Q: The target is a probable nuclease-like protein from Hyphomicrobiales: MRRKALPALFAALAIVHDSAGAADYSGRARVIDGDTISIRNQRIRIAAIDACERDQTGLKDGKLWRCGVAARSYLGKMIDGQHVRCDTIDQDQYRRLVGQCFIGDVDIGLAMVKAGLAEAMLRYLPATHSISEVEYGQAESRAREGGFGMWSAEIESPHEYRRSKPSRIP

The starting antibody Fv, numbered sequentially along each chain, is: VH: EVQLVQSGAEVKKPGSSVKVSCKASGGSISDDPISWVRQAPGQGLEWMGVILSSKGFKNYAQKFQGRVTITADESTSTAYMELSSLRSEDTAVYYCADDGYKSGRLESWGQGTLVTVSS VL: NFMLTQPHSVSESPGKTVTISCTRSSGSIGSDPVQWYQQRPGSAPTTVIYENSKRPSGVPDRFSGSIDSSSNSASLTISGLKTEDEADYYCQSLDKSVNALVFGGGTKLTVL

Co-folded model of the target and the binder:
Amino acid sequence: MRRKALPALFAALAIVHDSAGAADYSGRARVIDGDTISIRNQRIRIAAIDACERDQTGLKDGKLWRCGVAARSYLGKMIDGQHVRCDTIDQDQYRRLVGQCFIGDVDIGLAMVKAGLAEAMLRYLPATHSISEVEYGQAESRAREGGFGMWSAEIESPHEYRRSKPSRIP
Amino acid sequence: EVQLVQSGAEVKKPGSSVKVSCKASGGSISDDPISWVRQAPGQGLEWMGVILSSKGFKNYAQKFQGRVTITADESTSTAYMELSSLRSEDTAVYYCADDGYKSGRLESWGQGTLVTVSS
Amino acid sequence: NFMLTQPHSVSESPGKTVTISCTRSSGSIGSDPVQWYQQRPGSAPTTVIYENSKRPSGVPDRFSGSIDSSSNSASLTISGLKTEDEADYYCQSLDKSVNALVFGGGTKLTVL
Repeated sequence: MRRKALPALFAALAIVHDSAGAADYSGRARVIDGDTISIRNQRIRIAAIDACERDQTGLKDGKLWRCGVAARSYLGKMIDGQHVRCDTIDQDQYRRLVGQCFIGDVDIGLAMVKAGLAEAMLRYLPATHSISEVEYGQAESRAREGGFGMWSAEIESPHEYRRSKPSRIP
Repeated sequence: EVQLVQSGAEVKKPGSSVKVSCKASGGSISDDPISWVRQAPGQGLEWMGVILSSKGFKNYAQKFQGRVTITADESTSTAYMELSSLRSEDTAVYYCADDGYKSGRLESWGQGTLVTVSS
Repeated sequence: NFMLTQPHSVSESPGKTVTISCTRSSGSIGSDPVQWYQQRPGSAPTTVIYENSKRPSGVPDRFSGSIDSSSNSASLTISGLKTEDEADYYCQSLDKSVNALVFGGGTKLTVL
């Protein structure tokens, strides 16, 4: 007899707005790319950041620099084998969660911004979010001043890179 | 560049919902943020919310939180704005626009969709 | 949360220069880029200035934008006024405190 997937995912989605325990998503994580992780096969987009795309490159001191690989690698080193807790703040139309993710007290998204491997992307945060926009803005400013990651490279922003790619027509 | 074409005018009763479409021609909406702005008769422009569908990010103006839902269908290059629990004050022209991302500028605008809420 | 205040209307003769102000109620005008939109009756808005002073392709150089920190305002200046410039004009900026776009109330420009 096939079990009807009463989706645990669907139940979690149904309570994102009303139940604090079900909105907290945690477990051992896998890195998908520089701003996306997976916990128990649920994709979670890390809130407030925009990392280099997986195939994105630029030039550091005239040499090829693979910023998408660097971002994914840095995130991987941080979370590999670790217990990650995500406080969800939203869900997209494709059932991907958007959340602020932590290892202990370490804010994963903030760490990516501090390293210059993601831009702060604060404009899409809902008005009731608990993420410190000041702290993220300051972290980006320091990364720019210190020339960390992308801030010492000749490279398009992740947003500009996505817009420059050929569009896909079904 | 990208042209935005919206669905036609609608007449709705109070308490109902309306879903306005915004189709991008000559491109994809998955990597371009789309904002929604409305304009009541004789009034100014009022921002409602934005979606960046490729990242699953969206944000709504506080005034509309709980009543507005903004979505996108990447296969048809179409964004949608749904406003529920309509009341007469929601009578307006609803615009979609390409959002310039960090600057908050609106680049290309759809032609507008008149929604009239009357009993 | 800040507001952008514009005069309700302005008028000037063809060939002359007009300036439309946009005053920010709190925080610095320089903190968030200011855009200007033109809206003719029955039409969607179109951008005439973005990022304080930049013109999109196709907008005549007689349209210019500026900001002034001492008055905490932005200005749209239109020189060499033409009858086709008669429209409503809106300033707009991003309110980072609530991540919302804020529009000024609009200014009706009449070219007499």

A: All structures and binding outcomes here are computed predictions, with no measurements behind them.

Q: The first step is heavy-chain Tyr101Pro, replacing a ring that rests against target Met121, Tyr124 and His159. What happens?

A: It ranks about level with the start and is not kept. Proline touches only His159, which suggests the ring's other contacts contribute little here.

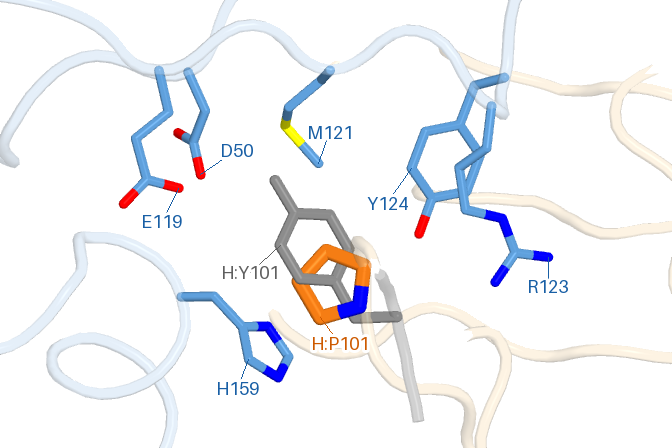
Heavy-chain Tyr101Pro, with the old side chain gray, the new one orange, and target residues including Met121, Tyr124 and His159 blue. Dashes in these pictures mark polar contacts in a single prediction; the text counts only contacts that most of the models share.

Q: Light-chain Asn99 lies against target Arg123 and hydrogen-bonds to Glu133 and the Leu122 backbone. What about Asn99Tyr?

A: That is predicted to diminish binding sharply, and no reliable pose emerges. A bulky ring probably cannot reproduce the small amide's hydrogen bonds.

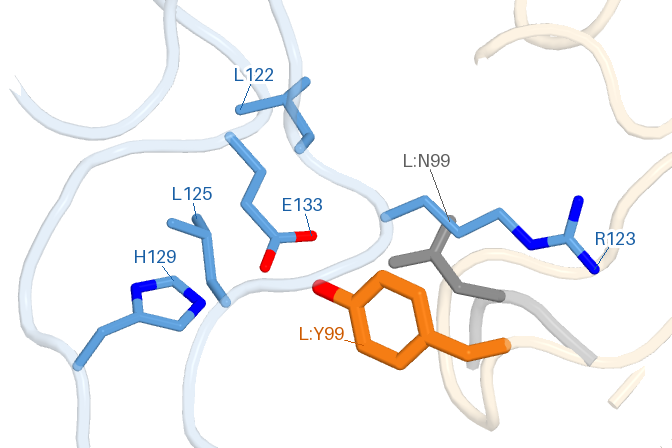
Light-chain Asn99Tyr beside target Leu122, Arg123 and Glu133.

Q: Heavy-chain Asp99, in CDR-H3, forms a salt bridge with target Arg123. How does Asp99Thr fare?

A: It ranks far lower. The complex cannot be modelled with confidence, but neutral threonine presumably leaves the arginine without its charge partner.

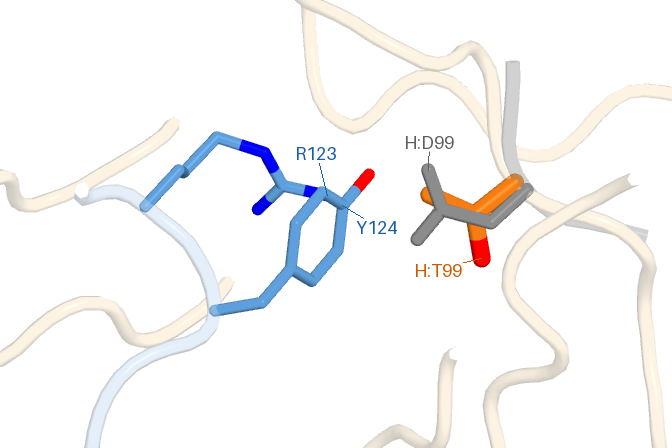
Heavy-chain Asp99Thr near target Arg123 and Tyr124.

Q: And heavy-chain Asp99Glu, at that same salt bridge?

A: It is predicted to boost binding greatly and becomes the best design so far. Glutamate keeps the bridge, and its extra methylene may let the charges meet more comfortably. Elsewhere, heavy-chain Asp31 gains a hydrogen bond to target His159 and a salt bridge to Arg162, while heavy-chain Glu107 loses its bridge to target Arg163.

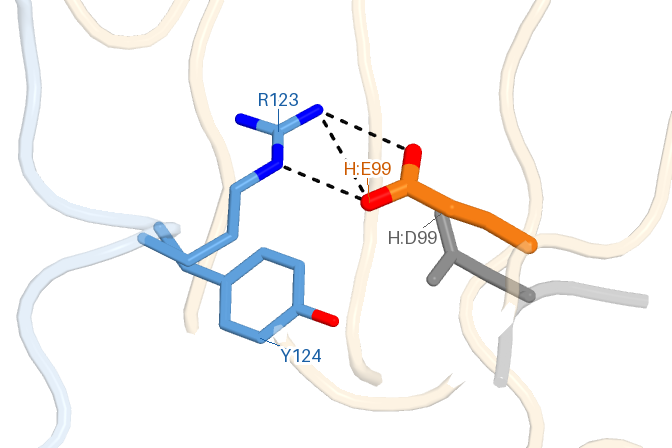
Heavy-chain Asp99Glu near target Arg123 and Tyr124.

Q: Heavy-chain Val50, in CDR-H2, sits against target Tyr124. What does Val50Asp do?

A: The variant ranks far below the best design so far, with no dependable pose. Burying a charge beside the aromatic ring is the likely cost.

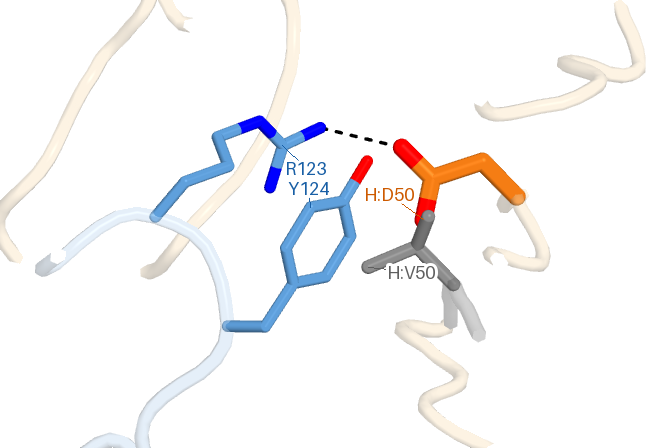
Heavy-chain Val50Asp with target Arg123 and Tyr124.

Q: Light-chain Val98, in CDR-L3, contacts target Ala127. What comes of Val98Arg?

A: Predicted binding hardly changes, so valine stays. Arginine only grazes Ala127, and although some heavy-chain contacts rearrange, this position seems to bear little load.

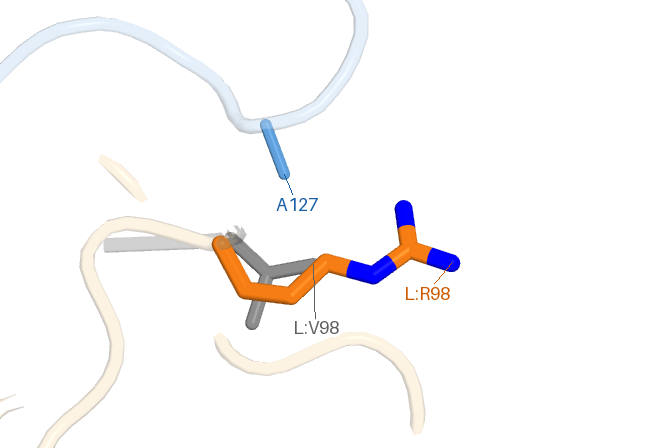
Light-chain Val98Arg beside target Ala127.

Q: Back at the valine against target Tyr124, how does heavy-chain Val50Met do?

A: It is predicted to diminish binding greatly. Methionine still meets Tyr124, but the antibody shifts, and heavy-chain Lys58 loses its salt bridge to target Asp90. Taken with the aspartate result, this suggests the site needs something both compact and nonpolar.

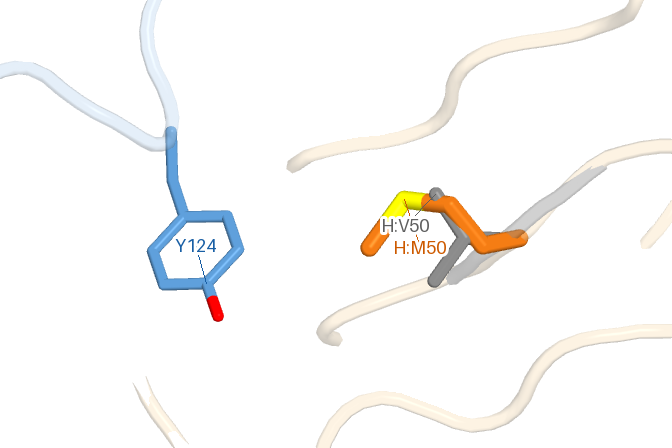
Heavy-chain Val50Met at target Tyr124, with the old binder laid onto the new pose.

Q: Heavy-chain Phe57 nestles among target Arg45, Val98, Met121 and Tyr124. What about Phe57Tyr?

A: It ranks higher and is carried forward. Tyrosine keeps those contacts and adds target Leu125, while heavy-chain Glu99 gains a hydrogen bond to target Tyr124. The ring probably preserves the fit while its hydroxyl suits nearby polar groups.

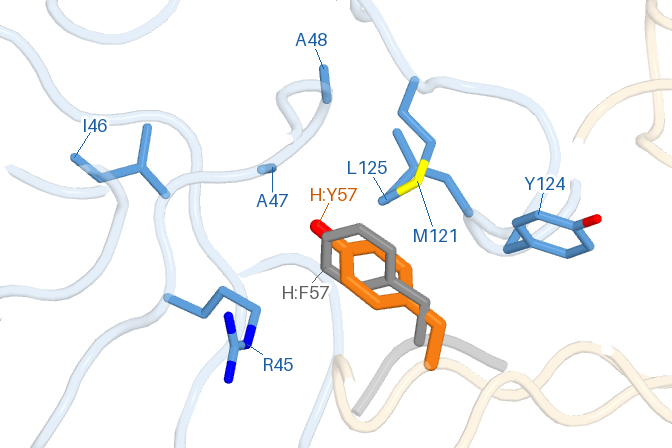
Heavy-chain Phe57Tyr among target Arg45, Ala48, Met121, Tyr124 and Leu125.

Q: Heavy-chain Gly100 only brushes target Tyr124. What is the effect of Gly100Val?

A: This edit is predicted to boost binding and joins the best design so far. Valine also scarcely reaches Tyr124, so its own contacts do not explain the gain. Nearby, heavy-chain Lys102 settles against target Arg123 and gives up bonds to Glu119 and Ala120. Replacing flexible glycine may steady the loop.

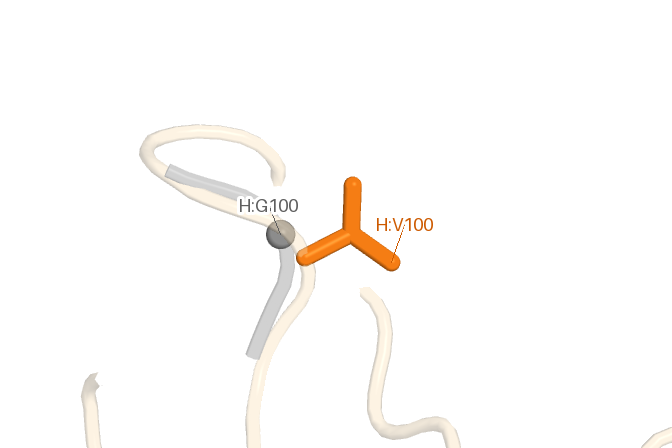
Heavy-chain Gly100Val, with no target residue close enough to draw.

Q: Heavy-chain Glu99 now pairs with target Arg123 and both touches and hydrogen-bonds to Tyr124. Where does Glu99Ala rank?

A: Far lower. Alanine makes no lasting contact with the target. As with threonine, the missing negative charge is the likely cause.

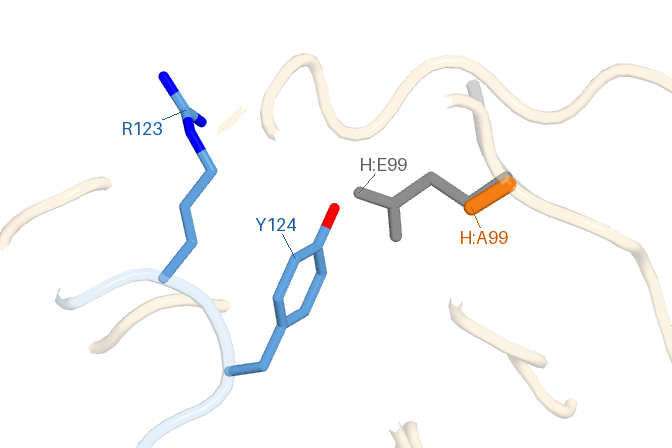
Heavy-chain Glu99Ala near target Arg123 and Tyr124.

Q: Heavy-chain Lys55 forms salt bridges with target Asp35 and Asp50, yet lies near the positive Arg45 and Arg162. What happens with Lys55Leu?

A: Binding is predicted to diminish steeply. The pose moves, and leucine rests against target Arg45 and Val98 with neither bridge. Attraction to the two aspartates apparently outweighs repulsion from the arginines.

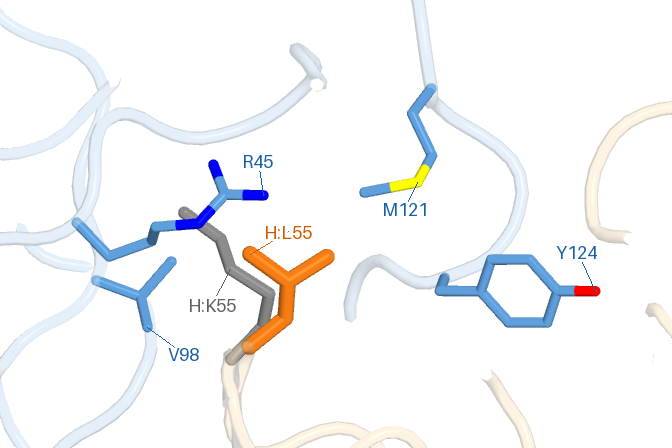
Heavy-chain Lys55Leu near target Arg45 and Val98, with the old binder laid onto the new pose.

Q: Heavy-chain Asn59 lies along target Leu125 and Pro126 and hydrogen-bonds to the Ala127 backbone. And Asn59Ser?

A: The ranking is much the same, and asparagine stays. Serine merely skims that stretch, while heavy-chain Lys58 gains a backbone-to-backbone hydrogen bond with target Tyr124, which may compensate.

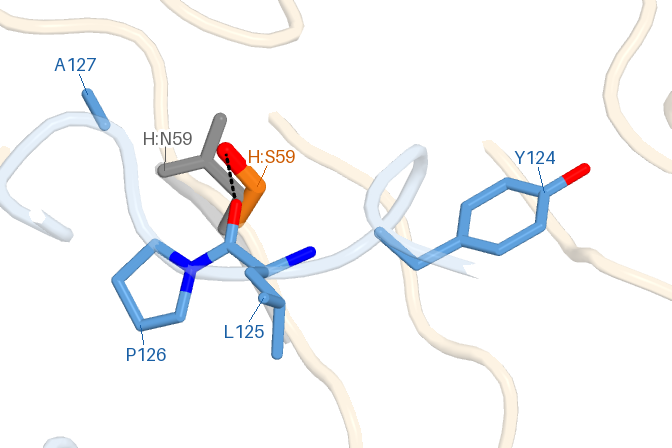
Heavy-chain Asn59Ser along target Tyr124, Leu125, Pro126 and Ala127.

Q: What about light-chain Val98Leu, at the contact with target Ala127?

A: It ranks about even and is not adopted. Leucine makes the same contact, again suggesting a tolerant position.

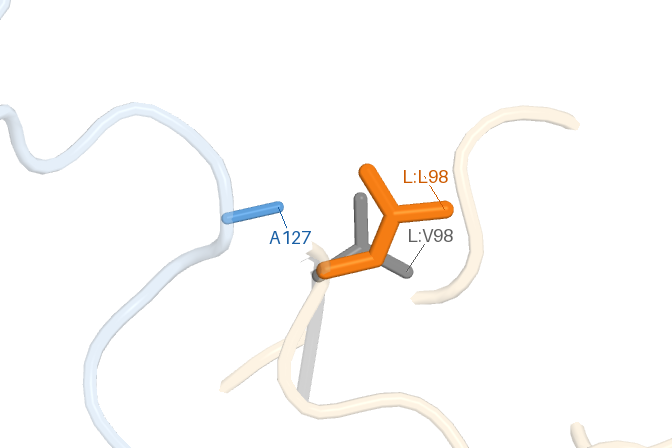
Light-chain Val98Leu beside target Ala127.

Q: Heavy-chain Lys55Asn puts an amide where lysine pairs with target Asp35 and Asp50. How does it fare?

A: It ranks far lower. In a shifted pose, asparagine hydrogen-bonds to the backbones of target Ala48, Met121 and Tyr124 and touches Leu125. These neutral contacts seem a poor substitute for the salt bridges.

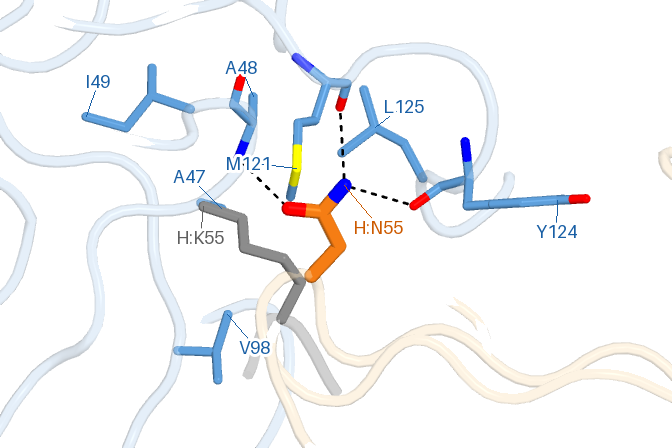
Heavy-chain Lys55Asn near target Ala48, Met121 and Tyr124, with the old binder laid onto the new pose.

Q: Heavy-chain Lys102 leans on target Met121 and Arg123, and its backbone hydrogen-bonds to Tyr124. What does Lys102Thr do?

A: It is predicted to diminish binding severely, leaving no trustworthy pose to inspect. Short, branched threonine may lack the reach for that packing, or may distort the loop.

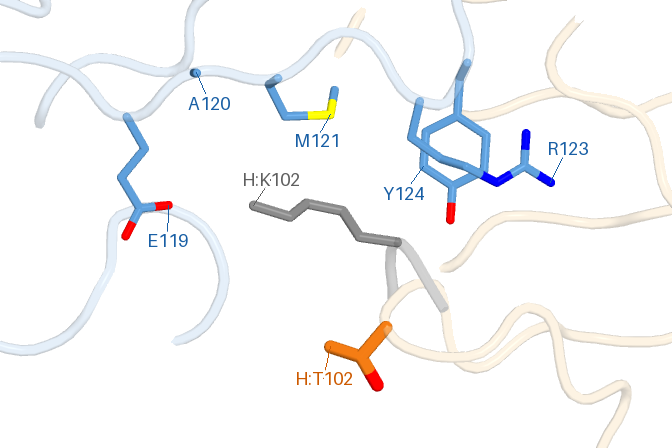
Heavy-chain Lys102Thr laid onto the earlier design's pose, near target Met121, Arg123 and Tyr124.

Q: Heavy-chain Pro33, in CDR-H1, presses against target Tyr124. What about Pro33Met?

A: That ranks far lower, and its placement on the target is uncertain. Methionine may crowd the tyrosine, and the loop may miss proline's rigidity.

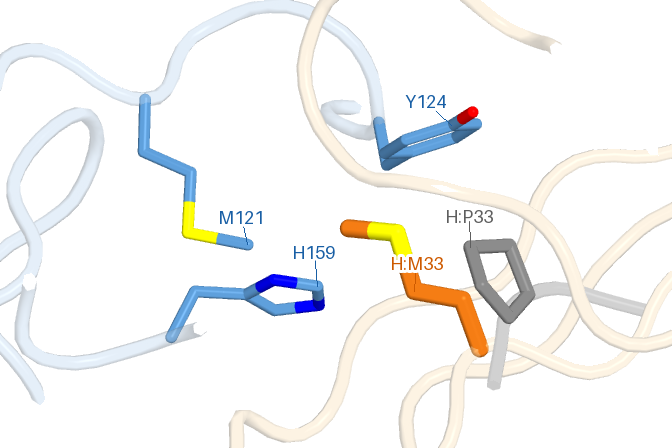
Heavy-chain Pro33Met with target Met121, Tyr124 and His159.

Q: How does heavy-chain Lys55Tyr do, with a ring replacing the partner of target Asp35 and Asp50?

A: Predicted binding diminishes greatly. The antibody repositions, with tyrosine against target Arg45, Met121 and Tyr124 and hydrogen-bonded to the Ile49 backbone. Like leucine and asparagine, it lacks the positive charge this site appears to need.

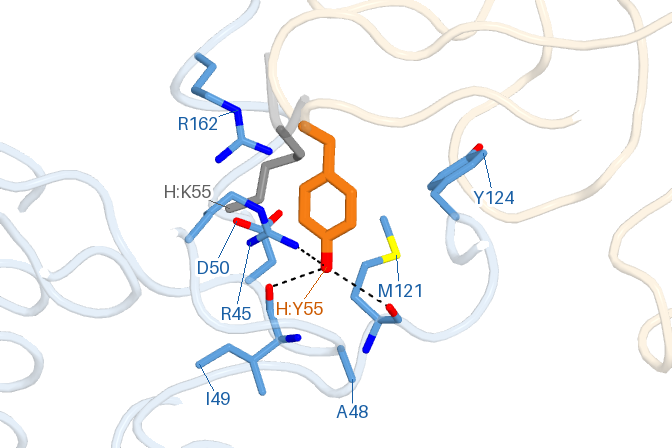
Heavy-chain Lys55Tyr among target Arg45, Ile49, Asp50, Met121 and Tyr124.

Q: Which design ranks highest overall?

A: The one carrying heavy-chain Phe57Tyr/Asp99Glu/Gly100Val, which ranks far above the start and has a confidently predicted interface: VH: EVQLVQSGAEVKKPGSSVKVSCKASGGSISDDPISWVRQAPGQGLEWMGVILSSKGYKNYAQKFQGRVTITADESTSTAYMELSSLRSEDTAVYYCADEVYKSGRLESWGQGTLVTVSS VL: NFMLTQPHSVSESPGKTVTISCTRSSGSIGSDPVQWYQQRPGSAPTTVIYENSKRPSGVPDRFSGSIDSSSNSASLTISGLKTEDEADYYCQSLDKSVNALVFGGGTKLTVL

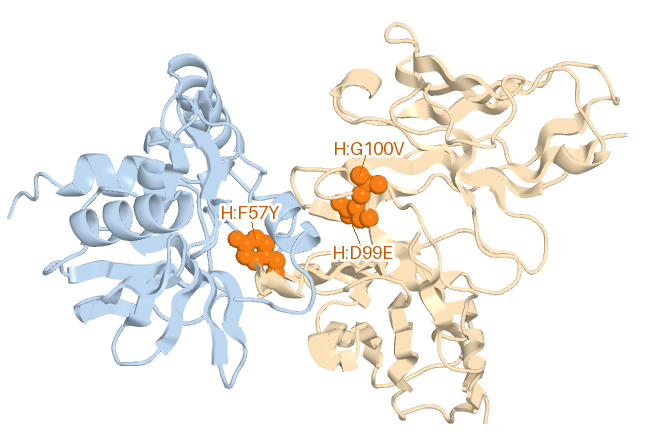
The whole final complex, target pale blue and binder pale orange, with heavy-chain Phe57Tyr/Asp99Glu/Gly100Val as orange spheres.

Q: What does this target want from a binder?

A: The predictions favor two charged anchors: heavy-chain Lys55 for target Asp35 and Asp50, and an acid at heavy-chain 99, preferably glutamate, for target Arg123. They also favor a close fit around target Tyr124, from compact heavy-chain Pro33 and Val50 and aromatic Tyr57, which in the final model also hydrogen-bonds to the target's Ala48 backbone. Valine is preferred over glycine at heavy-chain 100, while long heavy-chain Lys102 and the small amide of light-chain Asn99 suit the target loop around Arg123.

Light-chain 98 and heavy-chain 59 and 101 tolerate the replacements tried, without gain. The predictions argue against neutralizing either anchor, putting charge at heavy-chain 50, shortening heavy-chain Lys102 to threonine, or adding bulk at heavy-chain 33 or 50 or light-chain 99.